# Mutating a nanobody against a bacterial response regulator

The starting design is a 112-residue nanobody (VHH), modelled against a mostly helical face of a bacterial two-component system response regulator. The target sequence may be just one domain of that protein. All structures and effects on binding here come from a prediction model, so treat them as plausible estimates rather than measurements.

Target: MSESAQSISDKAILCVDDEAIILLALQQELKRNLGNQFIYERAKSAEDALRILDELSKDGIHVILIISDWLMPGMKGDEFIEIVKQTYPEIKVIMITGQADKAAIERVSSISSVAAVLKKPWRAEELIHTVRSTCSTCL

Starting nanobody: EVQLVESGGGLVQAGGSLRLSCVASGIGDGLDFAAWYRQPPGNERDWVATIRRENAFEADSVKGRFTVSRDNAKNTLYLQMNSLEPEDTATYYCWDISSDIWGQGTLVTVSS

Residues are numbered sequentially along each chain, with no antibody numbering scheme.

The nanobody's CDR3 lies along a target helix. Trp95 meets the target's Glu47, Ile97 rests against Leu50 and Arg51, Ser98 hydrogen-bonds to Asp54 and Lys58, and Asp100 forms a salt bridge with Arg51. From CDR1, Phe33 also leans on Leu50 and Asp54.

CDR2 covers a second stretch, with Thr50 on the target's Ile83, Arg52 on Thr87, and Phe57 across Ile83 and Gln86. The framework takes part too: Tyr37 hydrogen-bonds to the target's Glu47, Trp47 lies over Met75, Glu79 and Ile83, and Asp60 sits near the like-charged Asp78.

Each variant is built on the best design so far, called the reference, and compared with it. Mutations are always in the nanobody.

## Phenylalanine in place of Arg52

This CDR2 variant ranks better and becomes the reference. Arg52 rests only against the target's Thr87, whereas the phenylalanine also reaches Leu50, Asp54 and Tyr88. A flat, nonpolar ring probably suits the patch around the leucine and tyrosine better than a flexible, charged chain does.

Next door, the nanobody's Arg53 gains a salt bridge to Asp54 and a hydrogen bond to Tyr88, which may be part of the benefit. Its Thr50 lets go of Ile83, and Ile97 leaves Leu50.

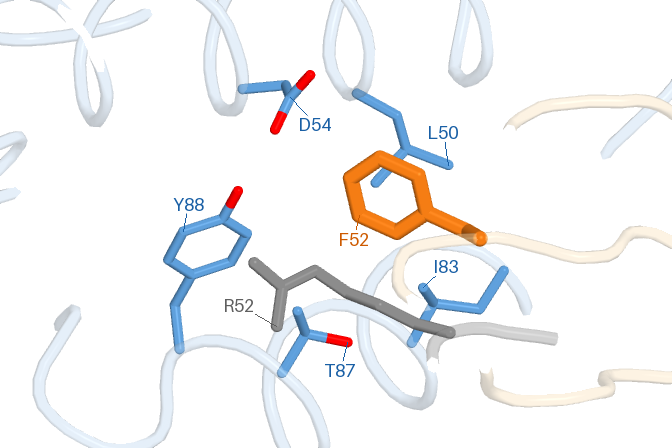
Phenylalanine (orange) in place of Arg52 (gray), with the target's Leu50, Asp54, Ile83, Thr87 and Tyr88 in blue. Each close-up shows one of several predicted models, with close polar atoms joined by dashes; the discussion ignores those that don't recur across predictions.

## Tyrosine in place of Asp32

Predicted affinity falls with this CDR1 mutation. Asp32 has no lasting contact with the target, while the tyrosine lies against Asp54 and hydrogen-bonds to both it and Lys58. However, the nanobody's Phe52 loses Leu50 and Asp54, and Phe33 shifts from Arg51 to Asp54. The new hydrogen bonds seem to come at the cost of more valuable packing.

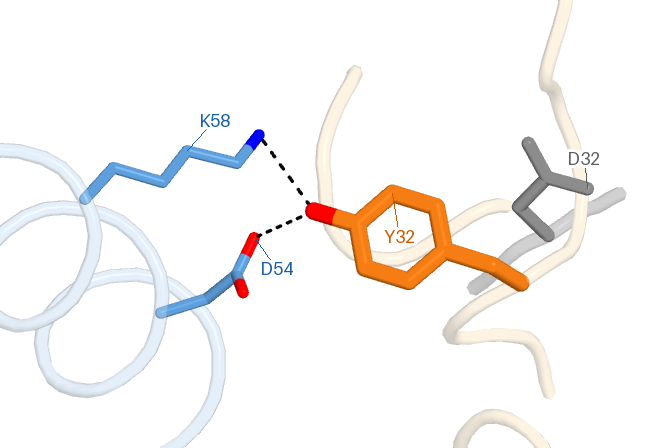
Tyrosine in place of Asp32, with the target's Asp54 and Lys58.

## Lysine in place of Ala59

The variant ranks about level with the reference and is not kept. Ala59 only grazes the target's Glu79. Lysine forms a salt bridge with it, and the nanobody's Asp60 is no longer close to the acidic Asp78 and Glu79. This looks favorable, but surface salt bridges compete with water and often add little, which may be the case here.

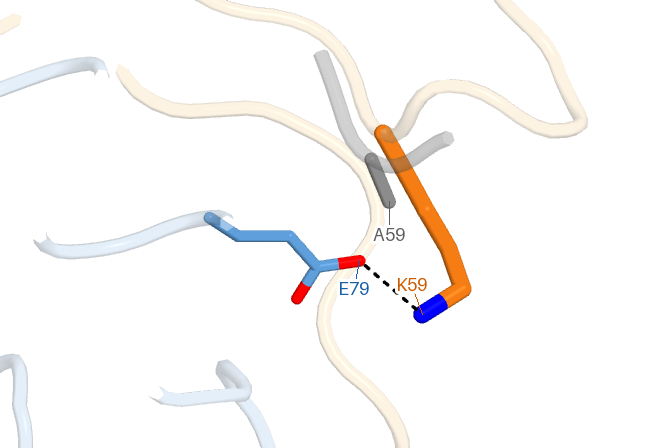
Lysine in place of Ala59, with the target's Glu79.

## Valine in place of Phe52, threonine in place of Asn55

This pair is expected to be a weaker binder. Of the target residues that Phe52 covers, valine keeps only Thr87, and the nanobody's Arg53 loses its bonds to Asp54 and Tyr88. Neither asparagine nor threonine at position 55 holds a steady contact. The missing ring is the likelier cause, though the two mutations are not separated.

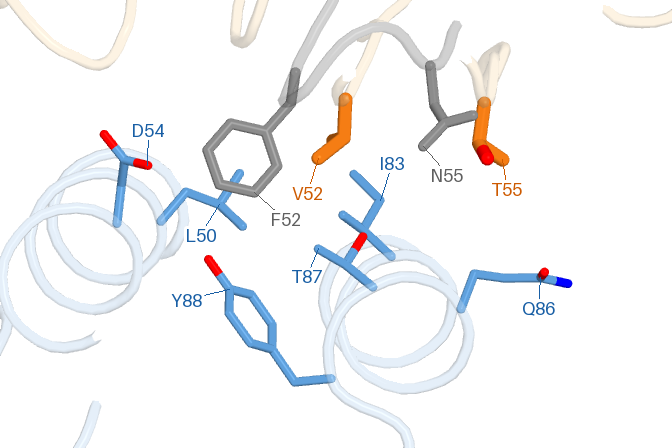
Valine in place of Phe52 and threonine in place of Asn55, with the target's Leu50, Asp54, Ile83, Gln86, Thr87 and Tyr88.

## Proline in place of Phe57, valine in place of Ile97

Together these rank far worse. Proline keeps the target's Ile83 but gives up Gln86, and it also restricts the CDR2 backbone. In CDR3, Ile97 by now touches Glu47 and makes a backbone hydrogen bond to Arg51, and the shorter valine retains only that bond. The nanobody's Arg53 also loses its hydrogen bond to Tyr88. Both mutations remove nonpolar surface, so either could be responsible.

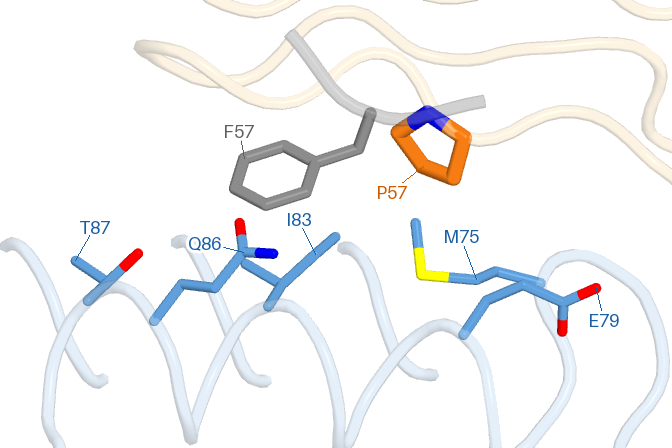
Proline in place of Phe57, with the target's Met75, Glu79, Ile83, Gln86 and Thr87.

## Glutamate in place of Phe52

Predicted affinity drops sharply. The model cannot place this variant on the target with confidence, so there are no new contacts to read. In the reference's position, glutamate would put a negative charge beside the target's Asp54 and nonpolar Leu50 while removing the ring that covers them, a plausible double penalty.

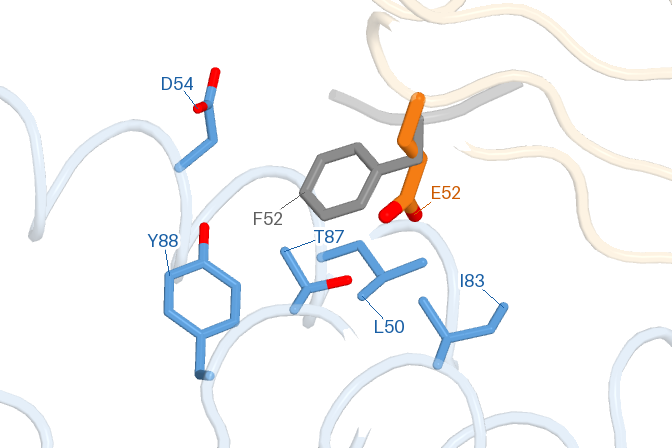
Glutamate in place of Phe52, laid onto the reference's pose, with the target's Leu50, Asp54, Ile83, Thr87 and Tyr88.

## Leucine in place of Phe57, glutamate in place of Ala59

The variant is predicted to bind much more weakly. Leucine stays on the target's Ile83 but trades Gln86 for Glu79 and Glu82, and the new glutamate sits close to the like-charged Glu79. The nanobody's Trp47 loses Ile83, and fresh contacts from its Thr50, Phe52 and Asn55 evidently do not compensate. Charge repulsion and altered packing could both contribute.

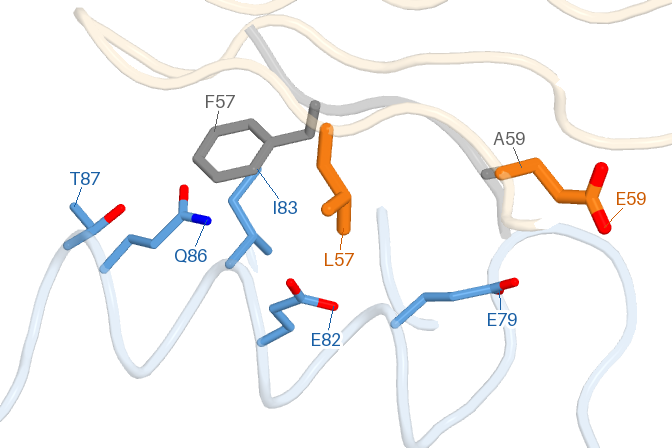
Leucine in place of Phe57 and glutamate in place of Ala59, with the target's Glu79, Glu82, Ile83, Gln86 and Thr87.

## Threonine in place of Phe52, lysine in place of Ile97

This combination ranks far below the reference. No reliable binding arrangement emerges, so any explanation rests on the old contacts. Threonine is probably too small to span the target's Leu50 and Tyr88, and lysine would bring a positive charge near Arg51. How much each matters is unknown.

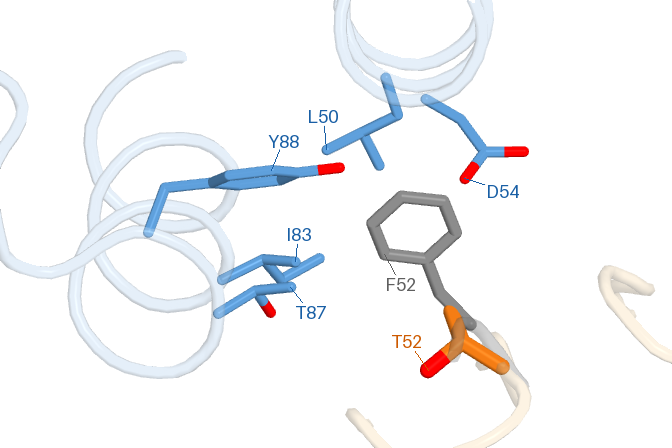
Threonine in place of Phe52, laid onto the reference's pose, with the target's Leu50, Asp54, Ile83, Thr87 and Tyr88.

## Glutamine in place of Asn55

Predicted affinity rises, and this variant becomes the reference. Asn55 has no steady partner, while glutamine, one methylene longer, just brushes the target's Gln86 and Thr87. In addition, the nanobody's Arg53 now rests against Tyr88 and Phe57 extends to Thr87. Since the glutamine's own contact is so light, the gain may come from CDR2 seating more snugly.

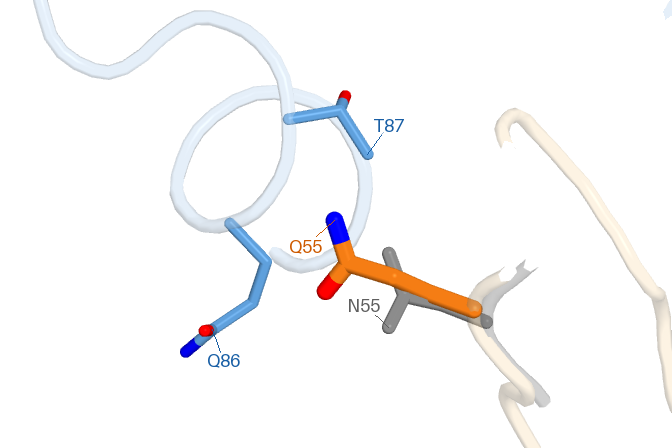
Glutamine in place of Asn55, with the target's Gln86 and Thr87.

## Threonine in place of Ala56

This variant is expected to be a much weaker binder. Neither side chain engages the target, yet the nanobody's Phe52 loses Leu50 and Asp54, and Phe33 moves from Arg51 to Asp54. Ile97 picks up packing against Leu50 and Arg51. The branched threonine may shift CDR2 in this particular sequence, an indirect effect at most.

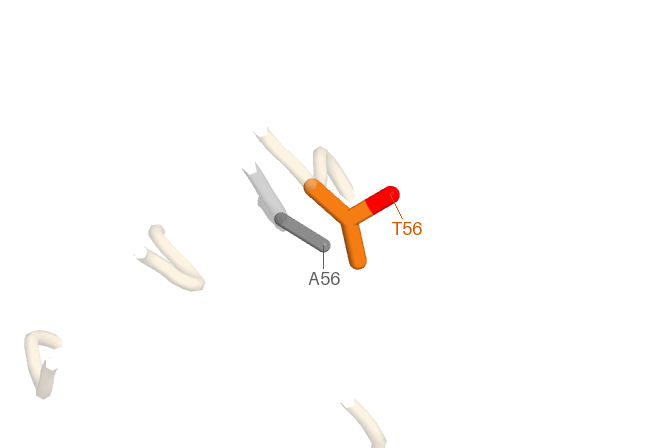
Threonine in place of Ala56, with no target residue close enough to draw.

## Tyrosine in place of Glu58

The mutation ranks far worse. Position 58 makes no steady target contact with either residue, but the nanobody's Phe52 loses Leu50, Arg53 loses its salt bridge to Asp54, and Phe57 loses Thr87. Glu58 may help hold the loop in shape, although the contacts do not show how.

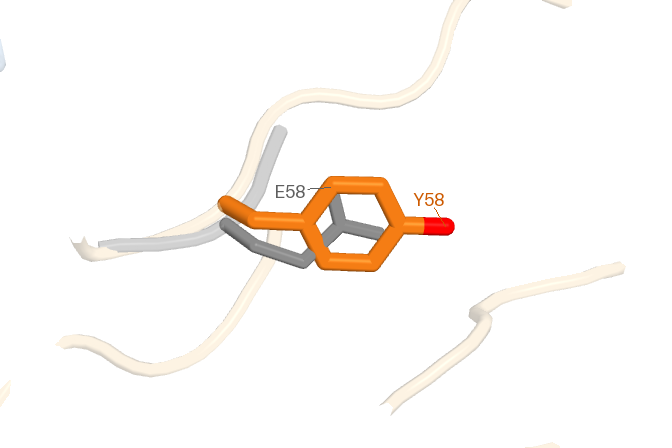
Tyrosine in place of Glu58, with no target residue close enough to draw.

## Alanine in place of Gln55, tyrosine in place of Glu58

Predicted binding is far weaker than the reference's. Alanine skims the target's Gln86 but not Thr87, and the tyrosine again finds no partner. The nanobody's Phe52 and Arg53 both stop packing against Tyr88, and Phe57 leaves Thr87. The tyrosine causes a large drop on its own, so this says little about the alanine.

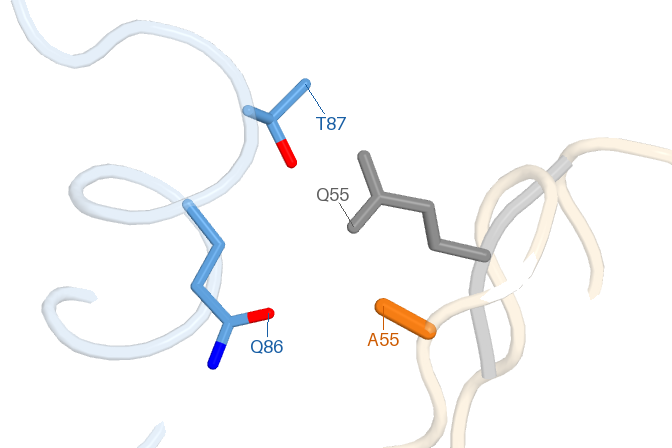
Alanine in place of Gln55, with the target's Gln86 and Thr87.

## Glycine in place of Glu54, arginine in place of Ser98

The pair is predicted to bind more tightly and becomes the reference. Ser98 no longer has its starting hydrogen bonds by this stage, and arginine reaches out to form a salt bridge with the target's Asp54, despite lying near the positive Lys58.

The nanobody's position 54 has no steady contact before or after, though glycine removes a negative charge and may ease the CDR2 turn. The salt bridge is the visible change, but neither mutation is tested alone.

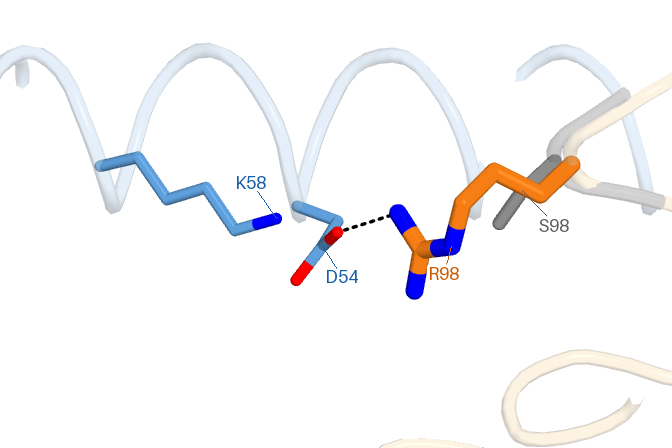
Arginine in place of Ser98, with the target's Asp54 and Lys58.

## Glycine in place of Phe57

Predicted affinity falls. The ring spans the target's Ile83, Gln86 and Thr87, whereas glycine scarcely reaches Ile83. The nanobody's Trp47 loses Ile83 and Arg53 stops packing against Tyr88, while Trp47, Thr50 and Phe52 find new contacts with Gly74, Met75 and Ile83, respectively. This single mutation supports the idea that the ring matters, although glycine's flexibility may also play a part.

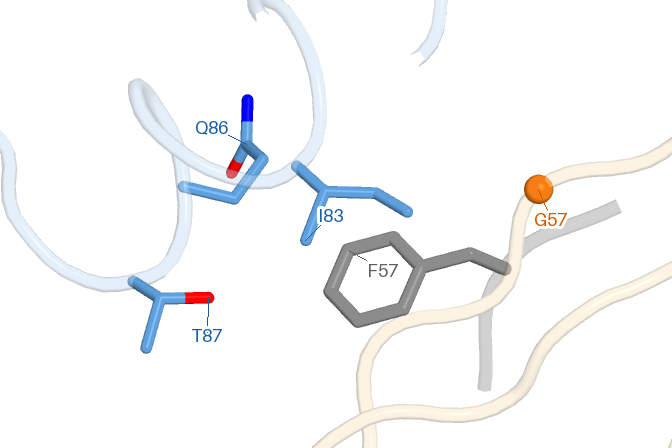
Glycine in place of Phe57, with the target's Ile83, Gln86 and Thr87.

## Threonine in place of Ala56, with Gly54 and Arg98 present

This time the ranking is essentially unchanged, and the mutation is not kept. Position 56 still has no steady target contact, and the rest of the interface holds. The earlier penalty therefore seems to depend on the surrounding sequence. Perhaps Gly54 gives the loop room to adjust, but the contacts do not settle that.

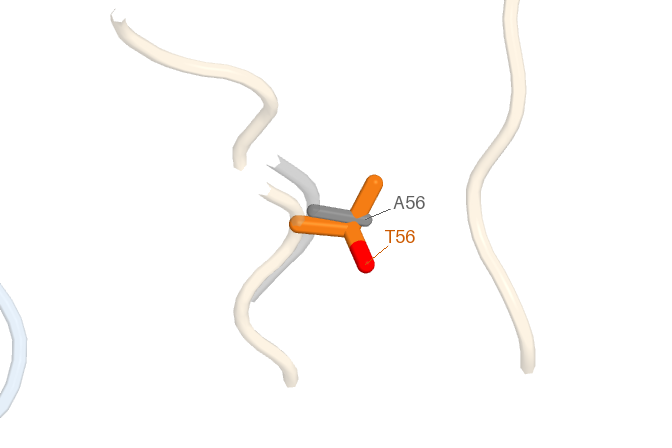
Threonine in place of Ala56, with no target residue near enough to show.

## The best design and what this target wants

The best design carries phenylalanine in place of Arg52, glycine in place of Glu54, glutamine in place of Asn55 and arginine in place of Ser98. It ranks far better than the start, and its interface is predicted with confidence.

Final nanobody: EVQLVESGGGLVQAGGSLRLSCVASGIGDGLDFAAWYRQPPGNERDWVATIFRGQAFEADSVKGRFTVSRDNAKNTLYLQMNSLEPEDTATYYCWDIRSDIWGQGTLVTVSS

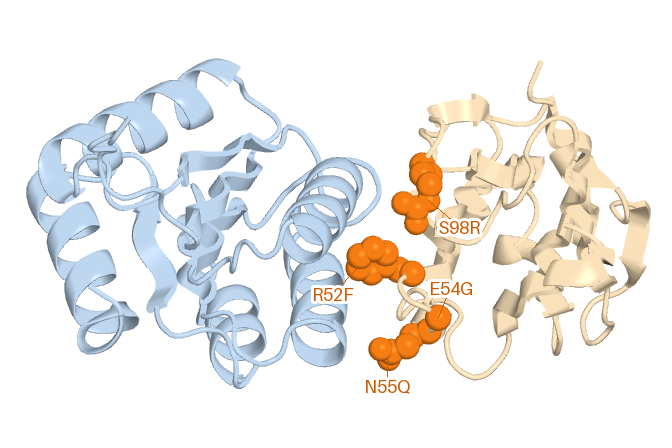
The final complex, with the target in pale blue, the nanobody in pale orange and the side chains that differ from the start as orange spheres.

The predictions favor aromatic rings at two CDR2 positions: Phe52 over the target's Leu50, Asp54, Thr87 and Tyr88, and Phe57 over Ile83, Gln86 and Thr87. They also favor glutamine over asparagine at the nanobody's position 55, on the edge of that patch.

The target's Asp54 appears to suit positive partners. It pairs with the nanobody's Arg53, which also hydrogen-bonds to Tyr88, and with Arg98, whose benefit is seen only together with Gly54.

The nanobody's Phe33 on Leu50 and Arg51, Trp47 on Met75, Glu79 and Ile83, and Tyr37, Trp95 and Ile97 around Glu47 complete the interface. Only Ile97 among these is mutated, and never alone, so keeping them is a cautious default.

The predictions argue against small or charged residues at the nanobody's position 52, removing the ring at 57, tyrosine at 58 and, less certainly, an acid at 59 facing the target's Glu79. Extra polar contacts do not guarantee a better ranking, especially when Phe52 is pulled off Leu50. Even CDR2 positions that never touch the target deserve care, since changing them can unseat the residues that do.